# Side-chain changes in a nanobody against dihydrofolate reductase

Our target was a bacterial dihydrofolate reductase: MNIVAIAAMDINRVIGRDNQIPWHSPADMKHFVRTTKGHPVVAGRKTYESFKVRPLPSRLNLILTRNPDYTSDEGVVVCQTLDQAVATAKQSGAEKLFILGGAEIYELSLPMTDEMILTHLPIEVEGDAYFPAWKEGEWEVVEEKKEEDLVFATYRRC

Our starting nanobody, numbered sequentially along the chain like the target, was: QVQLVESGGGLVQAGGSLRLSCAASGSPLSRYPIGWYRQAPGKQRDFLAVINTFGLTVYADSVKGRFTISRDNAKNTAYLQMNSLKVEDTAVYYCAARTMDSREFDYWGQGTQVTVSS

Predicted complex (target, then binder):
């Protein structure tokens, strides 16, 4: 099973401010839906609760929280650890698992992540959440696509 | 490690143009997002422009339409073309590079003085 981080970021790797995405990009939203549709997704509780439409349609939604009493929308799977989420996705027969964030979940998952699909937006915004830094020599860009004023880049571990 | 040296500063009349260069050594410039900043005496350092490794650019509102950031990877050099210069553009100008290991620009040049006279 391929573990894939998917995120959109400003030119400085900002991914959020006050638990919100500090931009509006219809092109990135379309890319996100097209890329993740039909695959399991895992998100931290706060990130999941920020979704306008939840659970995300046509995807197994895995919510990561340490609260054993947490209850959520019908049809989602609540996990207390990242390893539980990965095991659940594997048991579903999935070929891919998408990591949706937030910042803590990206950082926790990066050591086991096989690919990063990152949207680079030509903006600079103030933020309090960042995509984790990675070592240049450990990742390479294997695909890039320019659309409107943004770049979709696929990074693979070397 | 990348080392950065700015050049091309000097005295210019208001309405004039100037091109700053940022020569890199020790590593290919193409590996880094490159930024330009300036600092007037007694002020904090101001963001002007950035170009990422994909060629996407962002400009501060105060310079949009007047300044252009670019890079020439074959010469291992980045540029800031400054047009329609104003007296308030007088400052020390810095180029900077950011590694993927950092959230901030880690490598800075020593700066080049730009003075715009009326």
């Amino acid at each position: 099973m391929n573990i894939v981080a998917i995120a959109a970021m400003d030119i400085n790797r900002v991914i959020g401010r006050d638990n919100q995405i500090p931009w509006h990009s219809p092109a990135d939203m379309k890319h996100f839906v097209r890329t993740t549709k039909g695959h399991p997704v895992v998100a931290g509780r706060k990130t999941y609760e920020s979704f306008k439409v939840r659970p995300l349609p046509s995807r197994l939604n895995l919510i990561l929280t340490r609260n054993p009493d947490y209850t959520s929308d019908e049809g989602v799977v609540v996990c207390q650890t990242l390893d539980q989420a990965v095991a659940t996705a594997k048991q579903s027969g999935a070929e891919k698992l998408f990591i949706l964030g937030g910042a803590e979940i990206y950082e926790l998952s990066l050591p086991m992540t096989d690919e990063m699909i990152l949207t680079h937006l030509p903006i600079e915004v103030e933020g309090d959440a960042y995509f984790p830094a990675w070592k240049e020599g450990e990742w390479e860009v294997v695909e890039e696509k320019k659309e409107e004023d943004l770049v979709f880049a696929t990074y693979r571990r070397c | 490690q990348v080392q950065l040296v700015e050049s091309g500063g000097g005295l210019v009349q208001a309405g004039g143009s100037l091109r700053l260069s940022c020569a890199a050594s020790g590593s290919p410039l193409s590996r880094y997002p490159i930024g330009w900043y300036r600092q007037a005496p007694g002020k904090q350092r101001d963001f002007l422009a950035v170009i990422n490794t994909f060629g996407l650019t962002v400009y501060a509102d105060s310079v949009k339409g007047r300044f252009t950031i670019s890079r020439d990877n074959a010469k291992n050099t980045a540029y800031l073309q400054m047009n329609s210069l104003k007296v308030e553009d007088t400052a020390v100008y810095y180029c900077a590079a950011r590694t993927m290991d950092s959230r901030e620009f880690d490598y800075w040049g020593q700066g080049t003085q730009v003075t715009v006279s009326s």

Every structure and effect you will meet here is a model's prediction, plausible but never checked by experiment.

## 1. L56D

We began in the binder's CDR2, where L56 rested against the target's H120, P122 and V151, and changed it to aspartate. For the L56D mutant, binding probably deteriorated sharply relative to the starting design, our baseline.

The model could no longer place the binder with confidence. Burying a charge between proline and valine means stripping away its water with little in return, which was the likely cost here.

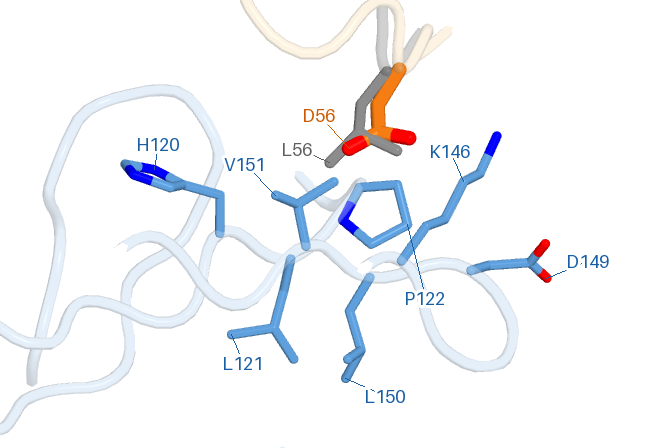
L56D overlaid on the baseline pose near the target's H120, P122 and V151, with the old side chain gray, the new one orange and target residues blue. In every panel, a dashed line is a polar contact in that particular model; a bond that most other predictions lack is treated as absent in the text.

## 2. R31L

Now to CDR1, where the binder's R31 lay against the target's E136 and formed a salt bridge with it. When we examined R31L, the predicted result was a loss of binding relative to the baseline.

No reliable pose emerged. Leucine cannot pair with a carboxylate, so losing the salt bridge is the natural suspect.

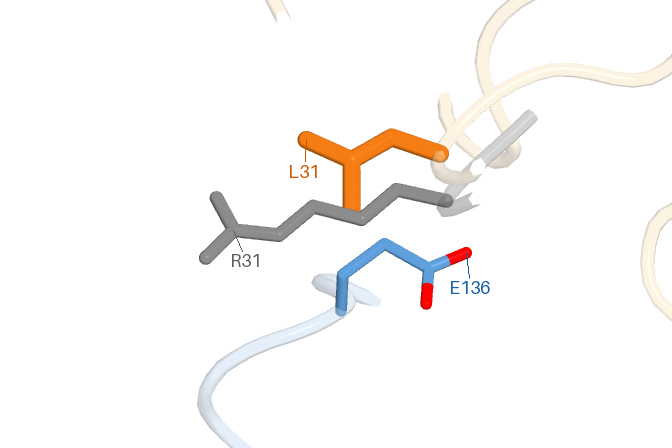
The binder's R31L change beside the target's E136.

## 3. R98Y and S102W

This mutant carried two changes in CDR3. The binder's R98 hydrogen-bonded to the target's N12 and the backbone of I11, close to the like charge of R13. The binder's S102 used its backbone to hydrogen-bond to that same R13. With R98Y and S102W in place, the binder was predicted to underperform the baseline by a wide margin.

Its position on the target became uncertain. Two bulky rings may have disrupted this polar network, though we could not divide the blame between them.

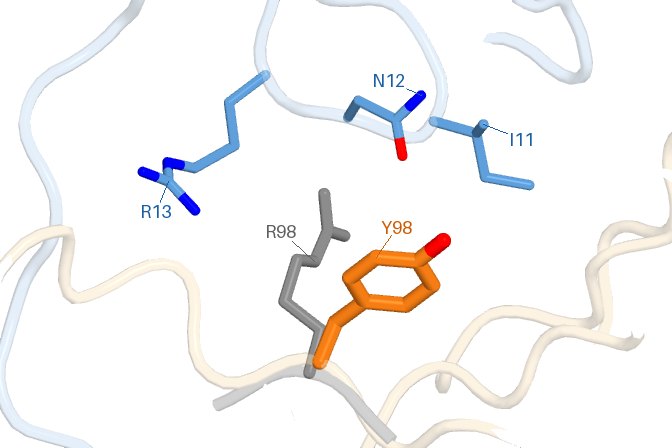
R98Y overlaid on the baseline pose, with the target's I11, N12 and R13.

## 4. L56V and D101M

Here we paired L56V with D101M in CDR3. Recall that the binder's L56 sat on the target's H120, P122 and V151, while its D101 only grazed the target's A133, W134 and K135. Set against the baseline, this mutant's predicted binding was far superior, and it became our new baseline.

V56 kept the leucine's partners. M101 settled against the target's R13, A133 and W134 and made a backbone hydrogen bond to R13. Elsewhere, the binder's F54 reached the target's Y155, while its M100 slipped off W134. It is tempting to credit a greasy side chain replacing a charge beside tryptophan, but neither change was tested alone.

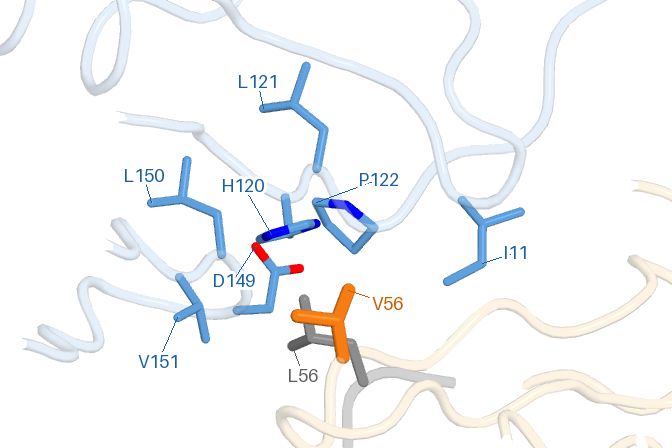
L56V among the target's H120, P122, V151 and their neighbors.

## 5. R103F

In this baseline, R103 of the binder's CDR3 lay against the target's Y130 and hydrogen-bonded to it. The verdict on R103F was a probable, and severe, impairment of binding.

The model found no convincing arrangement for the complex. You might expect phenylalanine to suit a tyrosine, but it offers no hydrogen bond and no positive charge to attract the ring, and either could have mattered.

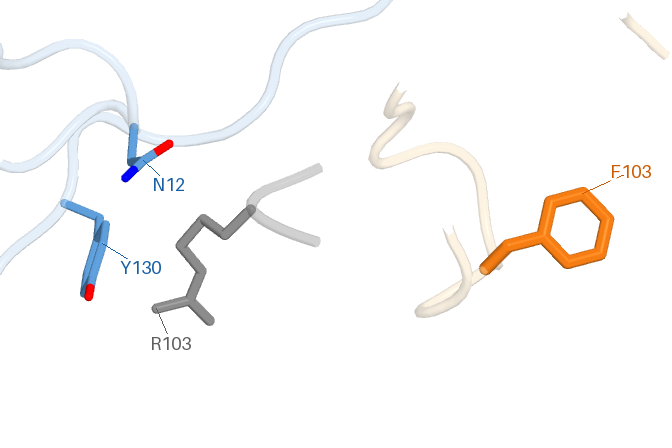
R103F overlaid on the baseline pose, with the target's N12 and Y130.

## 6. N52D and M101F

The binder's N52, in CDR2, leaned on the target's I11, and its M101 touched the target's R13, A133 and W134, with that backbone bond to R13. When introduced together, N52D and M101F greatly impaired predicted binding.

We had no trustworthy pose to inspect. A charge beside isoleucine could be costly, and so could a rigid ring in place of flexible methionine. The pair could not tell us which.

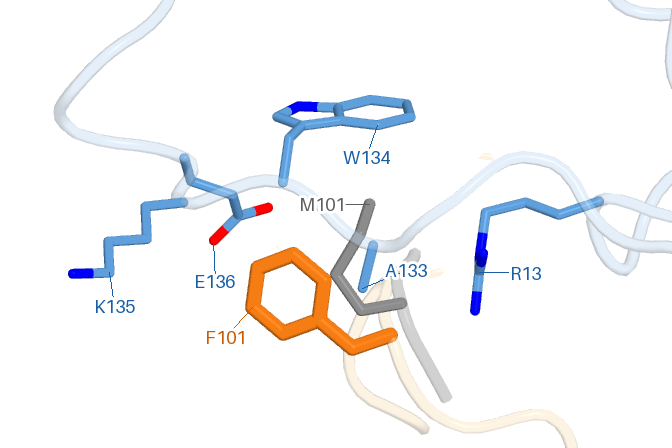
M101F overlaid on the baseline pose, near the target's R13, A133 and W134.

## 7. N52T

Next came a single change at N52, the binder's asparagine against the target's I11. For the N52T mutant, binding probably deteriorated a great deal.

The pose was again unreliable, although threonine is small, polar and neutral. Perhaps asparagine's particular shape, or its amide, helped hold CDR2 in form. The contact with I11 alone did not explain so large an effect.

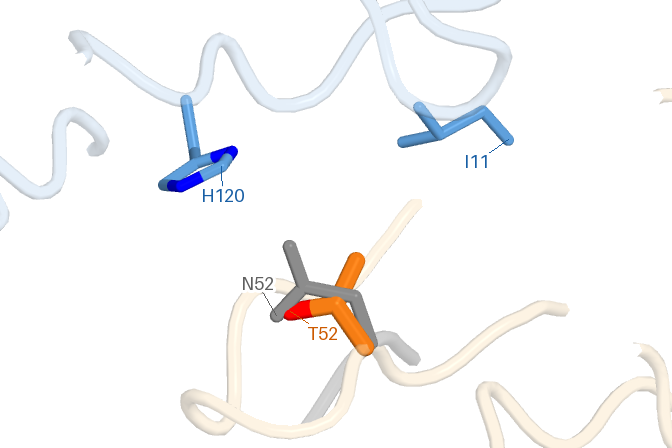
N52T with the target's I11 and H120.

## 8. T57S and V58I

Further along the binder's CDR2, T57 just brushed the target's P122, and V58 nestled against the target's I11, P122 and I123. We examined T57S with V58I, and the prediction was a large loss of binding relative to the baseline.

Yet S57 still brushed P122, and I58 kept the valine's partners and added the target's E124. These contacts did not account for the loss. Notice that touching more of the target did not guarantee a better design.

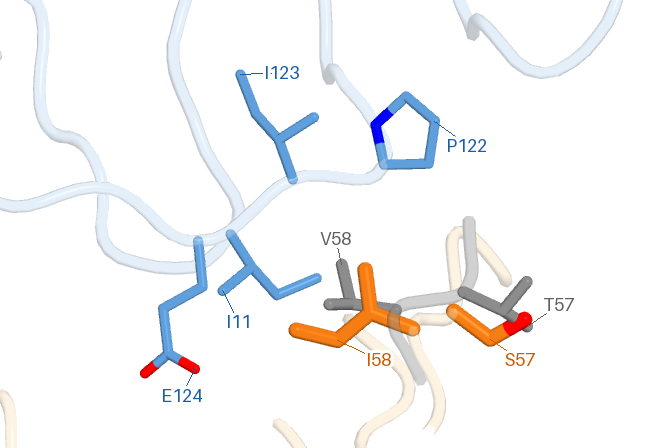
V58I and T57S with the target's I11, P122, I123 and E124.

## 9. N52T and F54S

This mutant combined N52T, at the contact with the target's I11, with F54S. The binder's F54 spread its CDR2 ring across the target's H120, V141, E144, V151, A153 and Y155. With both changes in place, the binder was expected to fall far short of the baseline.

No dependable pose remained. Serine would leave that broad strand surface uncovered, but N52T had been very damaging by itself, so we could not tell what F54S added.

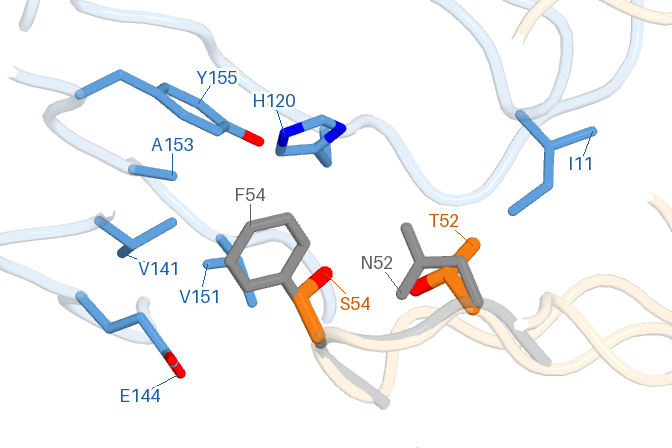
F54S and N52T overlaid on the baseline pose, with target residues including I11, H120, V151 and Y155.

## 10. M100L and M101L

Back in CDR3, both methionines became leucine. The binder's M100 barely reached the target's R13 and H120, whereas its M101 lay on R13, A133 and W134 and bonded to R13 through its backbone. Compared with the baseline, the mutant's computed binding was inferior.

L100 only skimmed the target's R13, W134 and Y155. L101 kept the backbone bond and its hold on A133 and W134, but no longer rested on R13. Leucine's forked end may have fitted less well at one position or both.

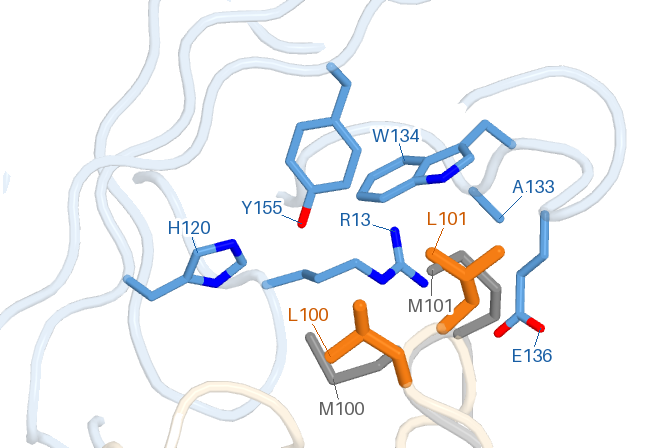
M100L and M101L with target residues including R13, A133 and W134.

## 11. N52L

Since the binder's N52 touched a hydrophobic residue, the target's I11, what would leucine do there? For N52L, the answer was a probable large impairment of binding.

The model could not settle on a pose. Leucine is close to asparagine in size but cannot hydrogen-bond. Taken with threonine, this suggested that the position needed the amide's specific geometry, possibly to support the loop itself.

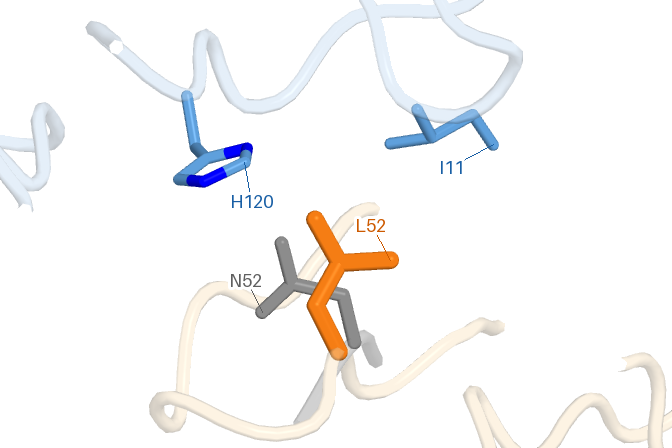
N52L beside the target's I11 and H120.

## 12. V56I

The binder's V56 sat against the target's H120, P122 and V151, and isoleucine lengthened it by one carbon. When introduced into this binder, V56I impaired predicted binding.

I56 touched the same residues, so the contacts offered no explanation. A snug site that preferred a compact side chain would be consistent with this and with the earlier mutant carrying L56V.

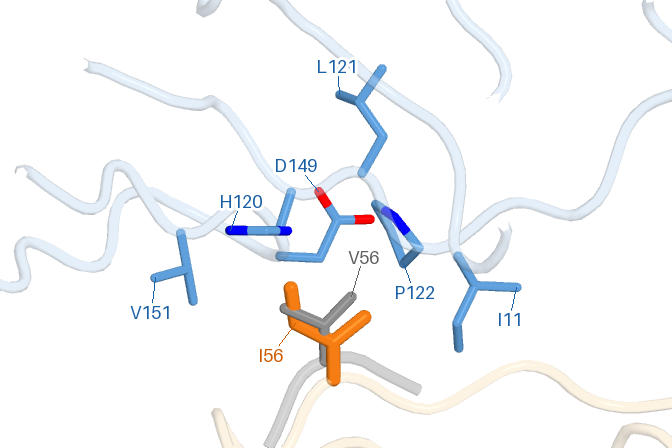
V56I with target residues including H120, P122 and V151.

## 13. R98V

We returned to the binder's R98, with its hydrogen bonds to the target's N12 and I11 backbone, and changed it alone. For the R98V mutant, binding probably deteriorated drastically.

The complex lost any well-defined pose. Valine is short and has no side-chain donors, so it presumably could neither reach nor satisfy those polar groups.

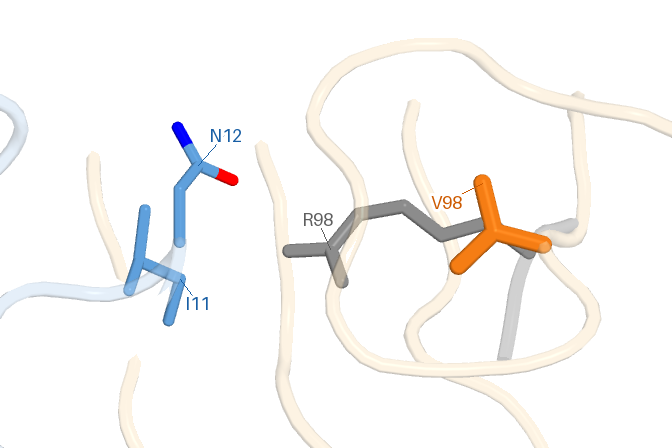
R98V overlaid on the baseline pose, with the target's I11 and N12.

## 14. R98L

Leucine was a longer hydrophobic substitute for the same arginine, the binder's link to the target's I11 and N12. When R98L was examined, the computed result was a heavy loss of binding against the baseline.

Once more the placement was uncertain. Extra length had not helped, which pointed to arginine's hydrogen-bonding tip as the likely requirement.

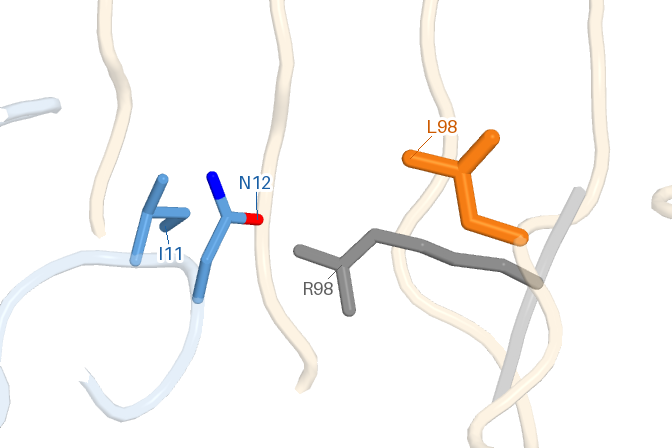
R98L overlaid on the baseline pose, near the target's I11 and N12.

## 15. M101V

This time the binder's M101 changed alone, giving valine its place against the target's R13, A133 and W134, where its backbone also bonded to R13. With M101V in place, the binder was predicted to outperform the baseline, and we carried the change forward.

V101 kept the backbone bond and stayed on A133 and W134, trading side-chain contact with R13 for the target's E136. L101 had also let go of R13, so that contact was probably not essential. A short, stiff hydrophobic side chain may have fitted more neatly, with less flexibility to give up on binding.

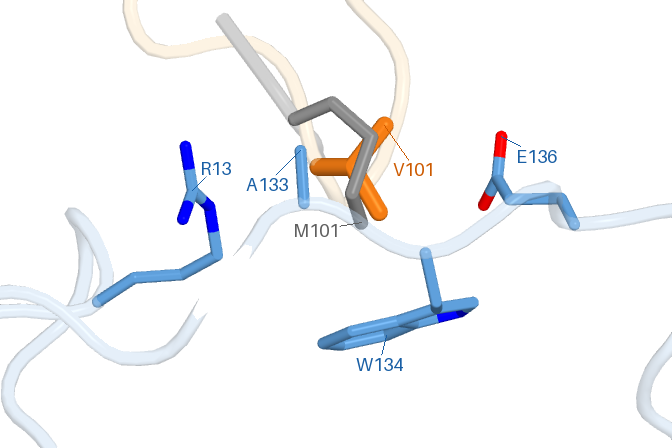
M101V with the target's R13, A133, W134 and E136.

## 16. N52D and F54Y

Here the binder's N52, on the target's I11, became aspartate. Its F54, on the target's H120, V141, E144, V151, A153 and Y155, gained a hydroxyl as tyrosine. Set against the baseline, this mutant's modelled binding was far inferior.

No credible pose was found. A buried hydroxyl could be unfavorable, but every mutant that replaced N52 had fared badly, so N52D might have been enough.

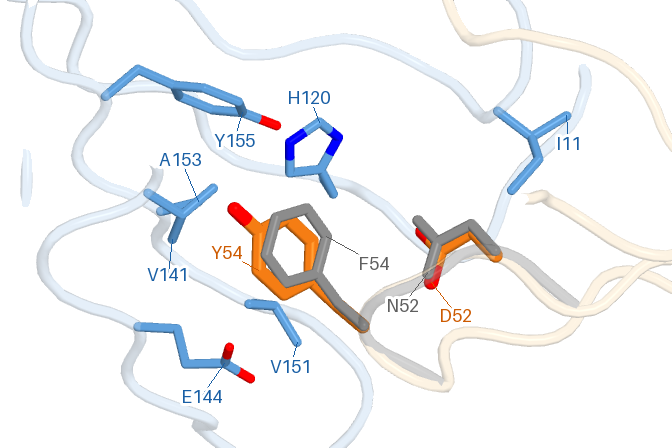
F54Y and N52D overlaid on the baseline pose, with target residues including I11, H120, V151 and Y155.

## 17. P33L

In the binder's CDR1, P33 made no consistent contact with the target. The verdict on P33L was a probable improvement in binding, and this mutant became the baseline.

L33 reached the target's I11, joining the binder's V50, N52 and V58 around it. The binder's M100 also gained contact with the target's H120 and W134, and a backbone hydrogen bond to R13. Leucine likely completed a hydrophobic cradle for I11, and removing proline may have let the neighboring loops settle.

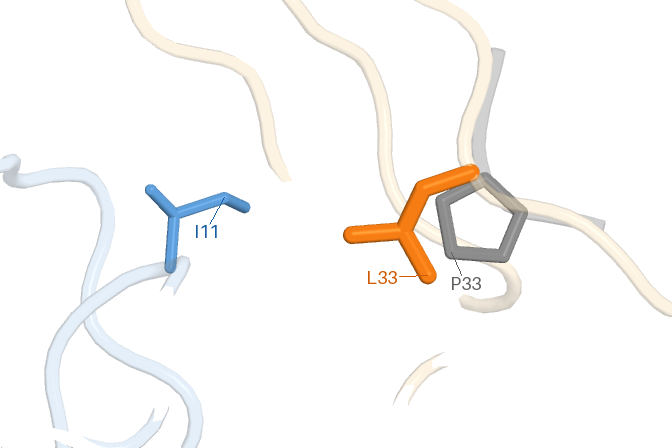
P33L beside the target's I11.

## What this target wants

Our best design carried P33L, L56V and D101V, had a confidently modelled interface, and was predicted to bind far better than the start.

Its sequence was: QVQLVESGGGLVQAGGSLRLSCAASGSPLSRYLIGWYRQAPGKQRDFLAVINTFGVTVYADSVKGRFTISRDNAKNTAYLQMNSLKVEDTAVYYCAARTMVSREFDYWGQGTQVTVSS

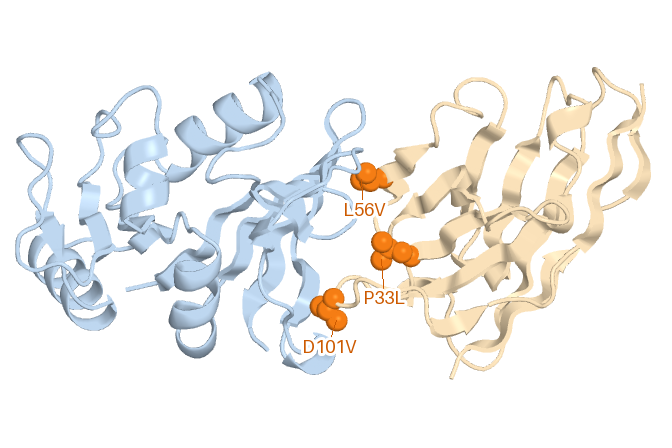
The final complex, with the target pale blue, the binder pale orange and side chains that differ from the start as orange spheres.

So what should you take away? The predictions favored enclosing the target's I11 with the binder's L33, V50, N52 and V58, keeping asparagine at 52. They favored a compact hydrophobic residue at binder position 56, against the target's P122 and V151, and another at 101, against A133 and W134. The binder's F54 covered the strand surface around the target's V151, although its role was never isolated.

On the polar side, they favored arginine at binder position 98, bonding to the target's N12 and I11 backbone, and at 103, against Y130. The backbones of the binder's M100 and V101 held the target's R13. Keeping the binder's R31 was also favored when tested, though its salt bridge was absent from the final interface.

The predictions argued against putting aspartate at 56, replacing N52, or swapping those arginines for hydrophobic residues. Even mild changes, such as V56I or T57S with V58I, lowered predicted binding, so the exact shape of CDR2 seemed to matter as much as its chemistry.